# Nanobody design against Escherichia coli baseplate assembly protein J

Target sequence: MERVADYIAGHTDPITGLIVGQPDGVNVTVFAPESKPVNPRIYISPKTAELKQAITHAINTMFFNEVTPGGALAPSRIIRAVAGVTGLDDFEVRFPTEIQRSENTELLTPGTIEWL

Starting nanobody, numbered sequentially along the chain: QVQLVETGGGLVQPGGSLRLSCTASGFNLFQKNMNWVRQAPGKGLEWLSGIGPVEGTTYYADSVKGRFTISRDNAKNTLYLQMNSLQPDDTAVYFCAKGRRVGDIYPGNLDFSIWGQGTQVTVSS

In silico complex, binder last:
């Protein structure tokens, strides 16, 4: 009976855990969409490490809060994130220029920013 | 090769309306803070209105609030100033201008990096 108690304790509920799948691996694999990175090309002035870090953070935060699997990303969302950073003299988001789209199995993710 | 070109000035009677246009070349004005400024004969520059990037929070000098409306058309890369209830004191050369700093849009800020050549507005009987 130790195996039954061990099975219940380790599986919590062997019927529930087996039938509904384990939260590990299976759920992550089933609901872990393929990353589809977006790599913005951004002109900024001044081109300082501090502004690059602030903009990267603002863009990453926007992706975390606003992007879902199968979703779309309008360029205006990246532009808004950049425009909100204090201390910029000038900027231009030169990519993306069109809505970025993903399939239901994909998630748009923040990729590498090309600083211009 | 960046440029701002104002159009739409002219002669109008008191109480009349006029819409100024400002077309940008060489940059995307939707991503910038954009402003209208005027200079009456023998006077200094007066900031009138500004619009911020993207969603475009609008700002107005007290002297024009309620009479003037700033707007833009992203597809045409064009800034507008709708001027209603014009009076002789509105006679001036009107300029559009790009703010030097993205986040520095507030009444009275005249620190601009790109200026148009201006368009004359004359309000007279």
């Amino acid at each position: 009976m130790e195996r039954v108690a061990d099975y219940i304790a380790g599986h919590t509920d062997p019927i529930t855990g087996l039938i509904v799948g384990q939260p590990d691996g299976v759920n992550v694999t089933v609901f872990a969409p393929e990353s589809k990175p977006v790599n913005p090309r951004i002109y900024i002035s001044p081109k300082t490490a501090e502004l690059k870090q602030a903009i990267t953070h603002a863009i990453n935060t926007m992706f975390f809060n606003e992007v879902t699997p199968g979703g779309a990303l309008a360029p205006s969302r990246i532009i808004r994130a950049v425009a909100g950073v204090t201390g910029l003299d000038d900027f231009e988001v030169r990519f993306p220029t069109e809505i970025q789209r993903s399939e239901n199995t994909e998630l748009l993710t923040p990729g590498t920013i090309e600083w211009l | 090769q960046v440029q701002l070109v104002e159009t739409g000035g002219g002669l109008v009677q008191p109480g009349g309306s006029l819409r100024l246009s400002c077309t940008a070349s060489g940059f995307n004005l939707f991503q910038k803070n954009m402003n209208w400024v005027r200079q009456a004969p023998g006077k200094g520059l007066e900031w009138l209105s500004g619009i911020g990037p993207v969603e475009g929070t609008t700002y107005y000098a007290d002297s024009v609030k309620g009479r003037f409306t700033i707007s833009r058309d992203n597809a045409k890369n064009t800034l507008y100033l709708q001027m209603n209830s014009l009076q002789p004191d509105d006679t001036a050369v009107y300029f559009c201008a790009k703010g030097r700093r993205v986040g520095d849009i507030y009444p009275g800020n005249l620190d601009f990096s790109i200026w148009g050549q201006g368009t004359q507005v004359t309000v007279s009987s």

All structures here are computer models, and all binding outcomes are predictions drawn from them.

## CDR2 and CDR3

What does Pro53→Leu do in the binder's CDR2, where the proline rests against the target's helix at Ala83?

Result: The design scores above the starting nanobody and becomes the parent sequence. Leu53 reaches target Phe91. Binder Val102 gains contact with target Asp89, while binder Val54 loses target Ile79. The longer hydrophobic side chain may fit this nonpolar patch better.

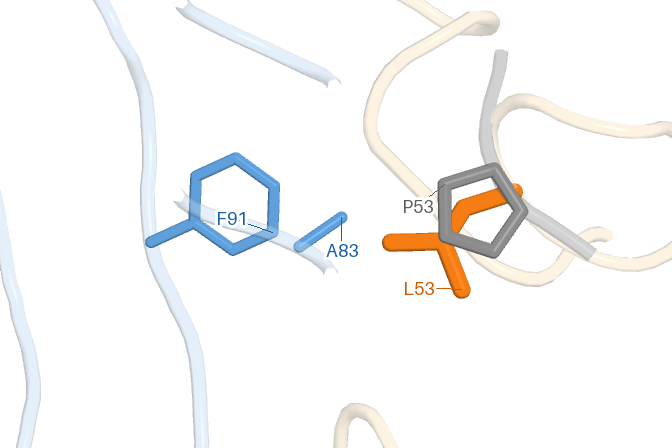
Pro53→Leu near target Ala83 and Phe91, with the old side chain gray, the new one orange and target residues blue. Each close-up shows one of several predicted models, with close polar atoms joined by dashes; the text counts only contacts that most of the models share.

Binder Val102, in CDR3, touches target Leu88, Asp89, Asp90 and Phe91, and shares a backbone hydrogen bond with Asp89. How does Val102→Ala fare?

Result: The score is about level, and the parent sequence stays. Ala102 keeps only the Phe91 contact. Binder Val54 regains target Ile79, while binder Phe30 and Gln31 lose target Ser76 and Phe91, respectively. The contacts do not explain why these losses cost so little.

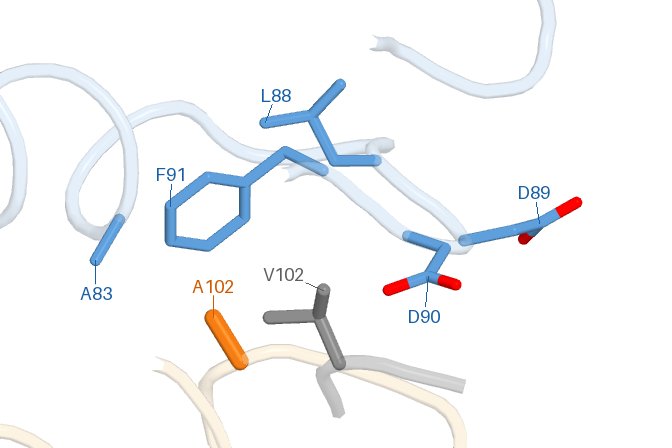
Val102→Ala beside target Ala83 and Leu88 through Phe91.

What follows from Lys98→Asn, at a CDR3 lysine that forms a salt bridge with target Asp90?

Result: This design is expected to be a far weaker binder, and Lys98 is retained. The nanobody cannot be placed reliably on the target. Short, neutral asparagine probably cannot stand in for a positive charge reaching the acidic strand.

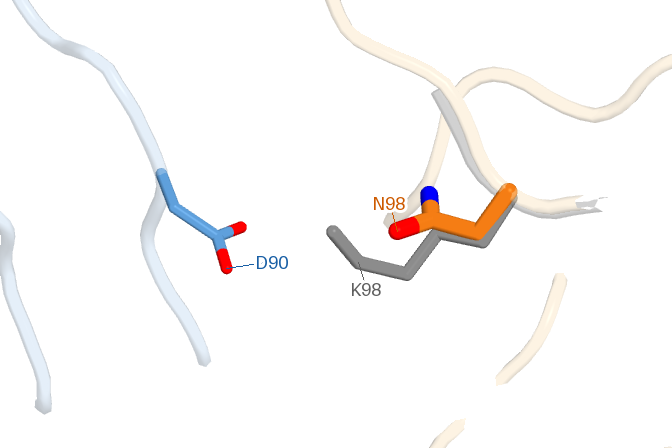
Lys98→Asn overlaid on the parent sequence's pose, beside target Asp90.

Binder Gly99, next along CDR3, has no consistent contact with the target. What is the effect of Gly99→Asp?

Result: The design is superior by the score, so Asp99 joins the parent sequence. It has no consistent target contact either. Binder Val54 trades target Arg80 for Ile79, and binder Gln31 and Leu53 lose target Phe91. An effect on loop shape is possible, but the contacts give no clear reason.

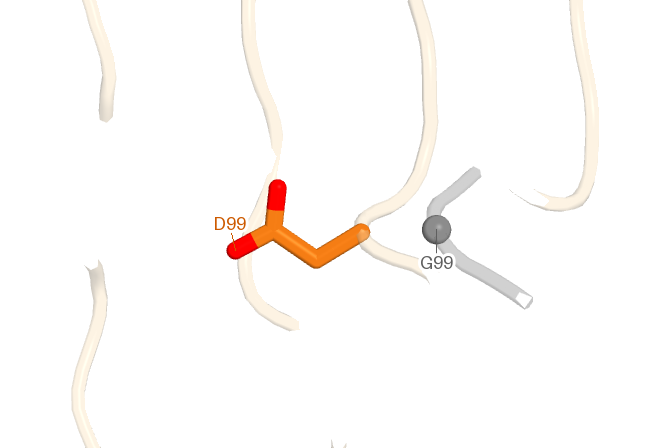
Gly99→Asp, with no target residue near enough to draw.

In CDR2, binder Glu55 forms a salt bridge with target Arg80. How does the shorter acid of Glu55→Asp compare?

Result: The two score about alike, and Glu55 stays. Asp55 makes no lasting contact with the target, which suggests that this salt bridge contributes little.

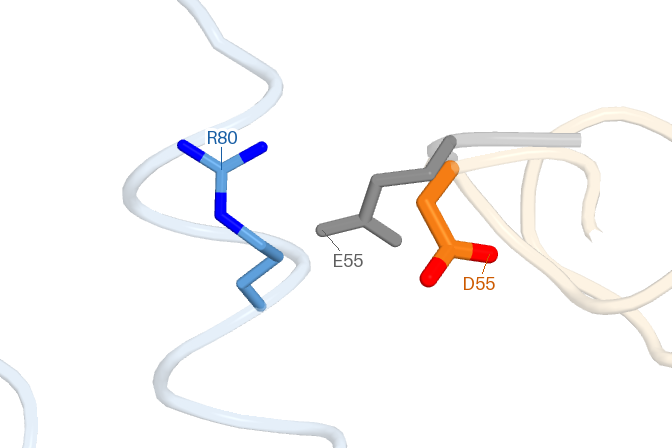
Glu55→Asp near target Arg80.

## Around the target's acidic strand

Binder Asn28, in CDR1, uses its backbone to hydrogen-bond with target Glu92. What happens with Asn28→Thr?

Result: A stronger binder is expected, and this design becomes the parent sequence. Thr28 keeps the backbone bond and adds a side-chain hydrogen bond to Glu92. Its hydroxyl lies close to the backbone, probably letting both groups engage the same carboxylate.

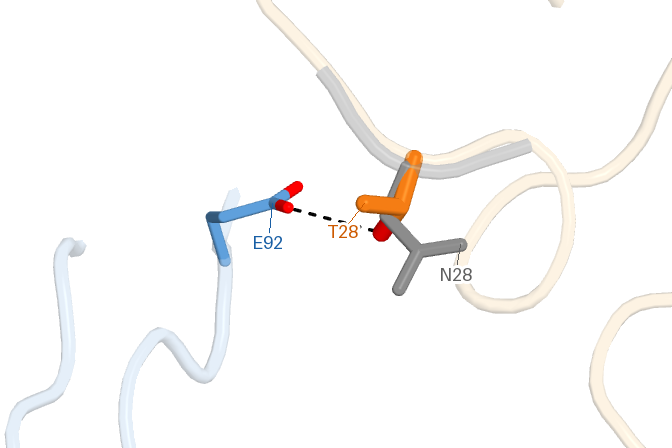
Asn28→Thr beside target Glu92.

Binder Arg100, in CDR3, only grazes target Asp89. Where does Arg100→Lys leave the design?

Result: It roughly ties with the parent sequence, which is kept. Lys100 brushes Asp89 just as lightly, so either positive side chain seems to serve here.

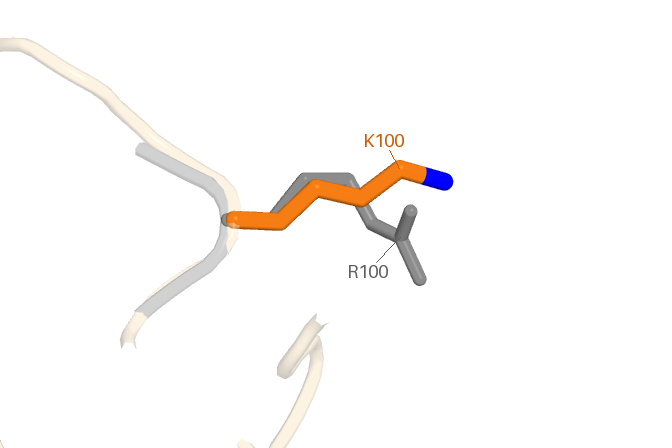
Arg100→Lys, with no target residue close enough to show.

## CDR1 and CDR2 across the helix and strand

The ring of binder Phe30, in CDR1, lies against the target's helix at Ser76 and Ile79. What comes of adding a hydroxyl through Phe30→Tyr?

Result: The score is essentially unchanged, and Phe30 remains. Tyr30 keeps Ile79 but loses Ser76, suggesting that the hydrophobic contact is the more useful one.

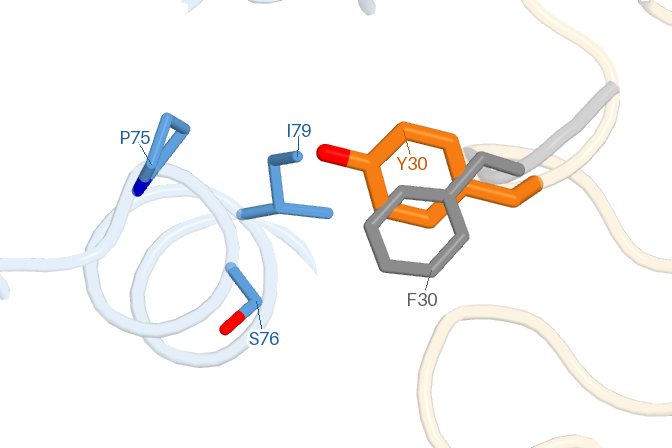
Phe30→Tyr near target Pro75, Ser76 and Ile79.

Binder Phe27, also in CDR1, makes only glancing contact with target Glu92. How does Phe27→Leu turn out?

Result: The design scores on a par with the parent sequence and is not adopted. Leu27 is equally peripheral to Glu92. Another hydrophobic side chain can apparently do the ring's job.

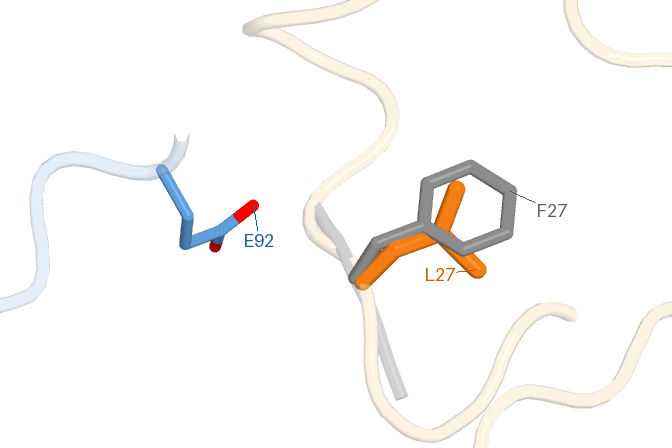
Phe27→Leu near target Glu92.

What if Phe27→Lys puts a positive charge at that same binder position, on the fringe of target Glu92?

Result: It scores far below the parent sequence and is dropped. Lys27 merely skims target Thr97. Target Glu92 loses its backbone hydrogen bond from binder Thr28 and its salt bridge with binder Lys32, and binder Phe30 leaves target Ser76. A hydrophobic residue at 27 may hold CDR1 in shape for its neighbors.

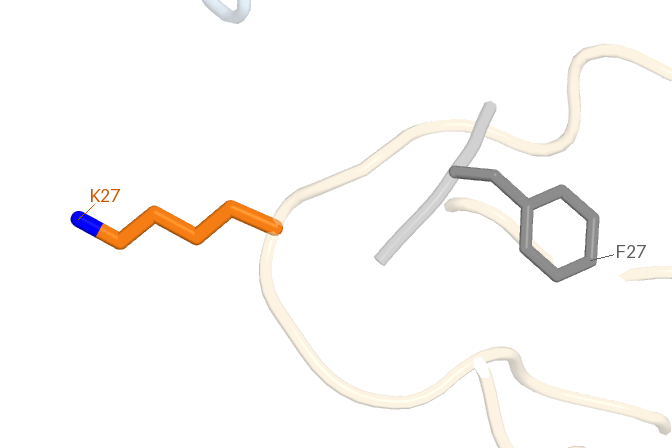
Phe27→Lys, with the earlier binder overlaid on the new pose and no target residue in range.

Back in CDR2, what does Glu55→Trp do in place of the binder's salt bridge to target Arg80?

Result: The design is inferior by the score, so Glu55 stays. Trp55 lies against target Ala83 instead. Since aspartate gives up the bridge without penalty, the likelier cause is tryptophan's bulk or the loss of negative charge.

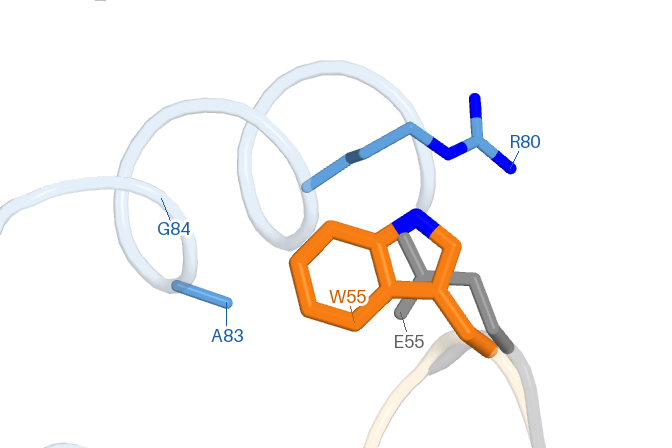
Glu55→Trp near target Arg80, Ala83 and Gly84, with the earlier binder overlaid on the new pose.

Phe30→Met exchanges the binder's ring at target Ser76 and Ile79 for a flexible chain. How does it compare?

Result: Predicted binding is about the same, and the parent sequence stands. Like tyrosine, Met30 touches only Ile79, so an aromatic ring appears unnecessary.

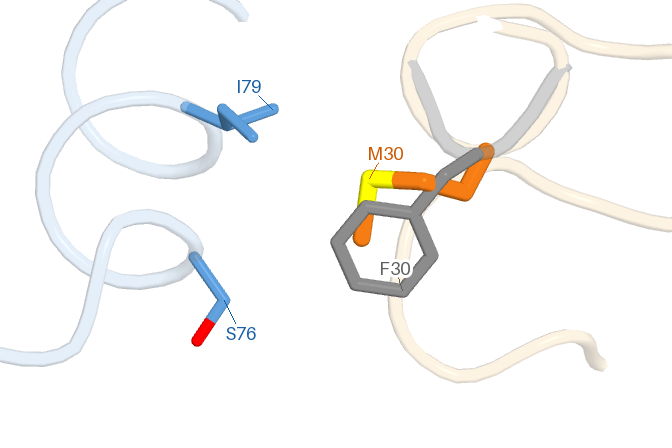
Phe30→Met beside target Ser76 and Ile79.

Binder Thr28 hydrogen-bonds to target Glu92 through both backbone and side chain. What does Thr28→Lys bring?

Result: The design is expected to be a weaker binder, and Thr28 is kept. Lys28 touches Glu92 but makes neither hydrogen bond. Binder Lys32 loses its bridge to Glu92, and binder Phe30 loses target Ser76. Hydrogen-bond geometry seems to matter more here than opposite charge.

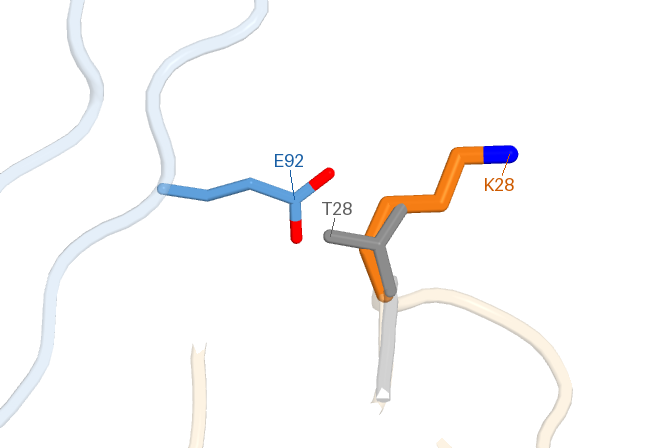
Thr28→Lys beside target Glu92.

How does Phe27→Arg fare, where the binder's phenylalanine just brushes target Glu92?

Result: This design scores below the parent sequence and is set aside. Arg27 hardly reaches Glu92, which again loses the backbone bond from binder Thr28 and the bridge from binder Lys32. Binder Leu53 gains target Phe91, and binder Lys98 gains packing against target Asp90 and a hydrogen bond to the Asp89 backbone. These gains apparently cannot offset a charged residue unsettling CDR1.

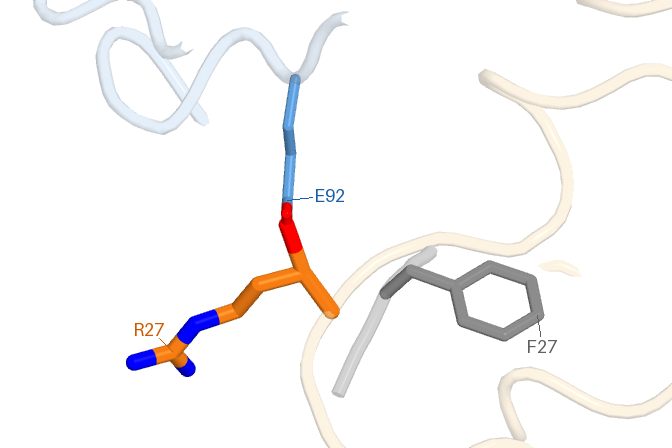
Phe27→Arg near target Glu92.

What happens when Phe30→Val puts a branched side chain where the binder's ring meets target Ser76 and Ile79?

Result: By the score it is far inferior, and Phe30 stays. The pose shifts, with Val30 against target Glu92. Binder Gln31, Leu53 and Val54 gain target Phe91, Ile79 and Ser76, respectively, but binder Thr28 and Lys32 lose their bonds to Glu92. Unlike tyrosine and methionine, valine may be too short to reach Ile79.

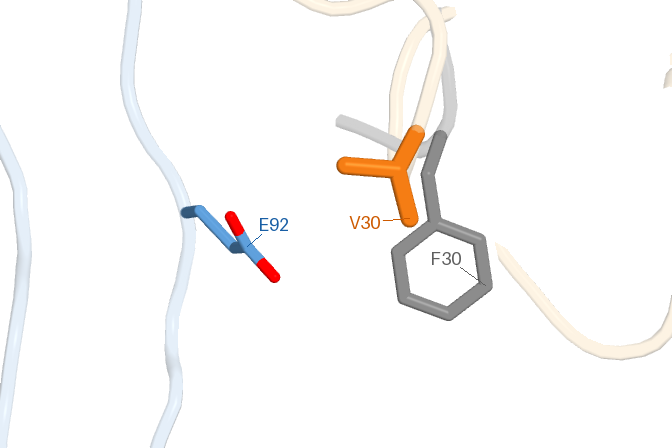
Phe30→Val near target Glu92, with the earlier binder overlaid on the new pose.

Binder Lys32, in CDR1, forms salt bridges with target Asp90 and Glu92 and hydrogen-bonds to the Phe91 backbone between them. What does Lys32→Tyr do?

Result: A far weaker binder is predicted, and Lys32 remains. No dependable pose emerges. The likely reason is that a neutral ring cannot pair with the two acids as lysine does.

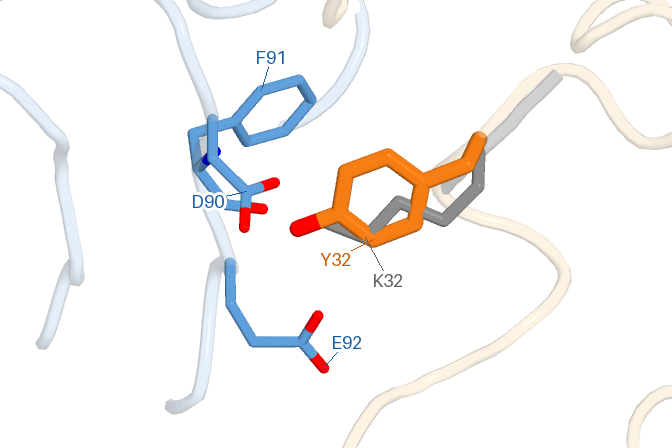
Lys32→Tyr overlaid on the parent sequence's pose, beside target Asp90, Phe91 and Glu92.

## The whole interface

The best design carries the replacements Asn28→Thr, Pro53→Leu and Gly99→Asp. It scores far above the starting nanobody, and its interface is modeled with moderate confidence.

Final sequence: QVQLVETGGGLVQPGGSLRLSCTASGFTLFQKNMNWVRQAPGKGLEWLSGIGLVEGTTYYADSVKGRFTISRDNAKNTLYLQMNSLQPDDTAVYFCAKDRRVGDIYPGNLDFSIWGQGTQVTVSS

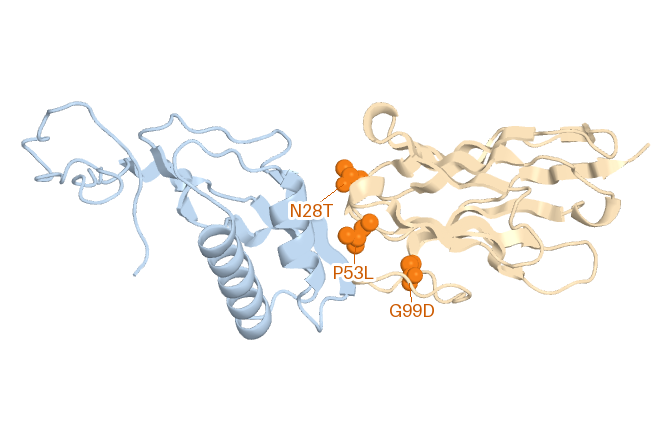
The final complex, with the target pale blue, the binder pale orange and the replaced side chains as orange spheres.

The predictions favor a binder that meets the target's acidic strand with lysines at 32 and 98 and a threonine at 28 that hydrogen-bonds to Glu92. Lys98 appears important even though it is not among the final model's main contacts. Binder Gln31, never varied, hydrogen-bonds to the backbone of target Val93.

Against the target's helix, they favor a long hydrophobic or aromatic side chain at binder position 30 for Ile79, and leucine at 53, which ends up against Ala83. A hydrophobic residue at 27 and aspartate at 99 seem to help indirectly. The binder tolerates aspartate at 55, lysine at 100 and alanine at 102.

They disfavor tyrosine at 32, asparagine at 98, valine at 30, tryptophan at 55, and positive charge at 27 or 28, despite the acidic target surface nearby.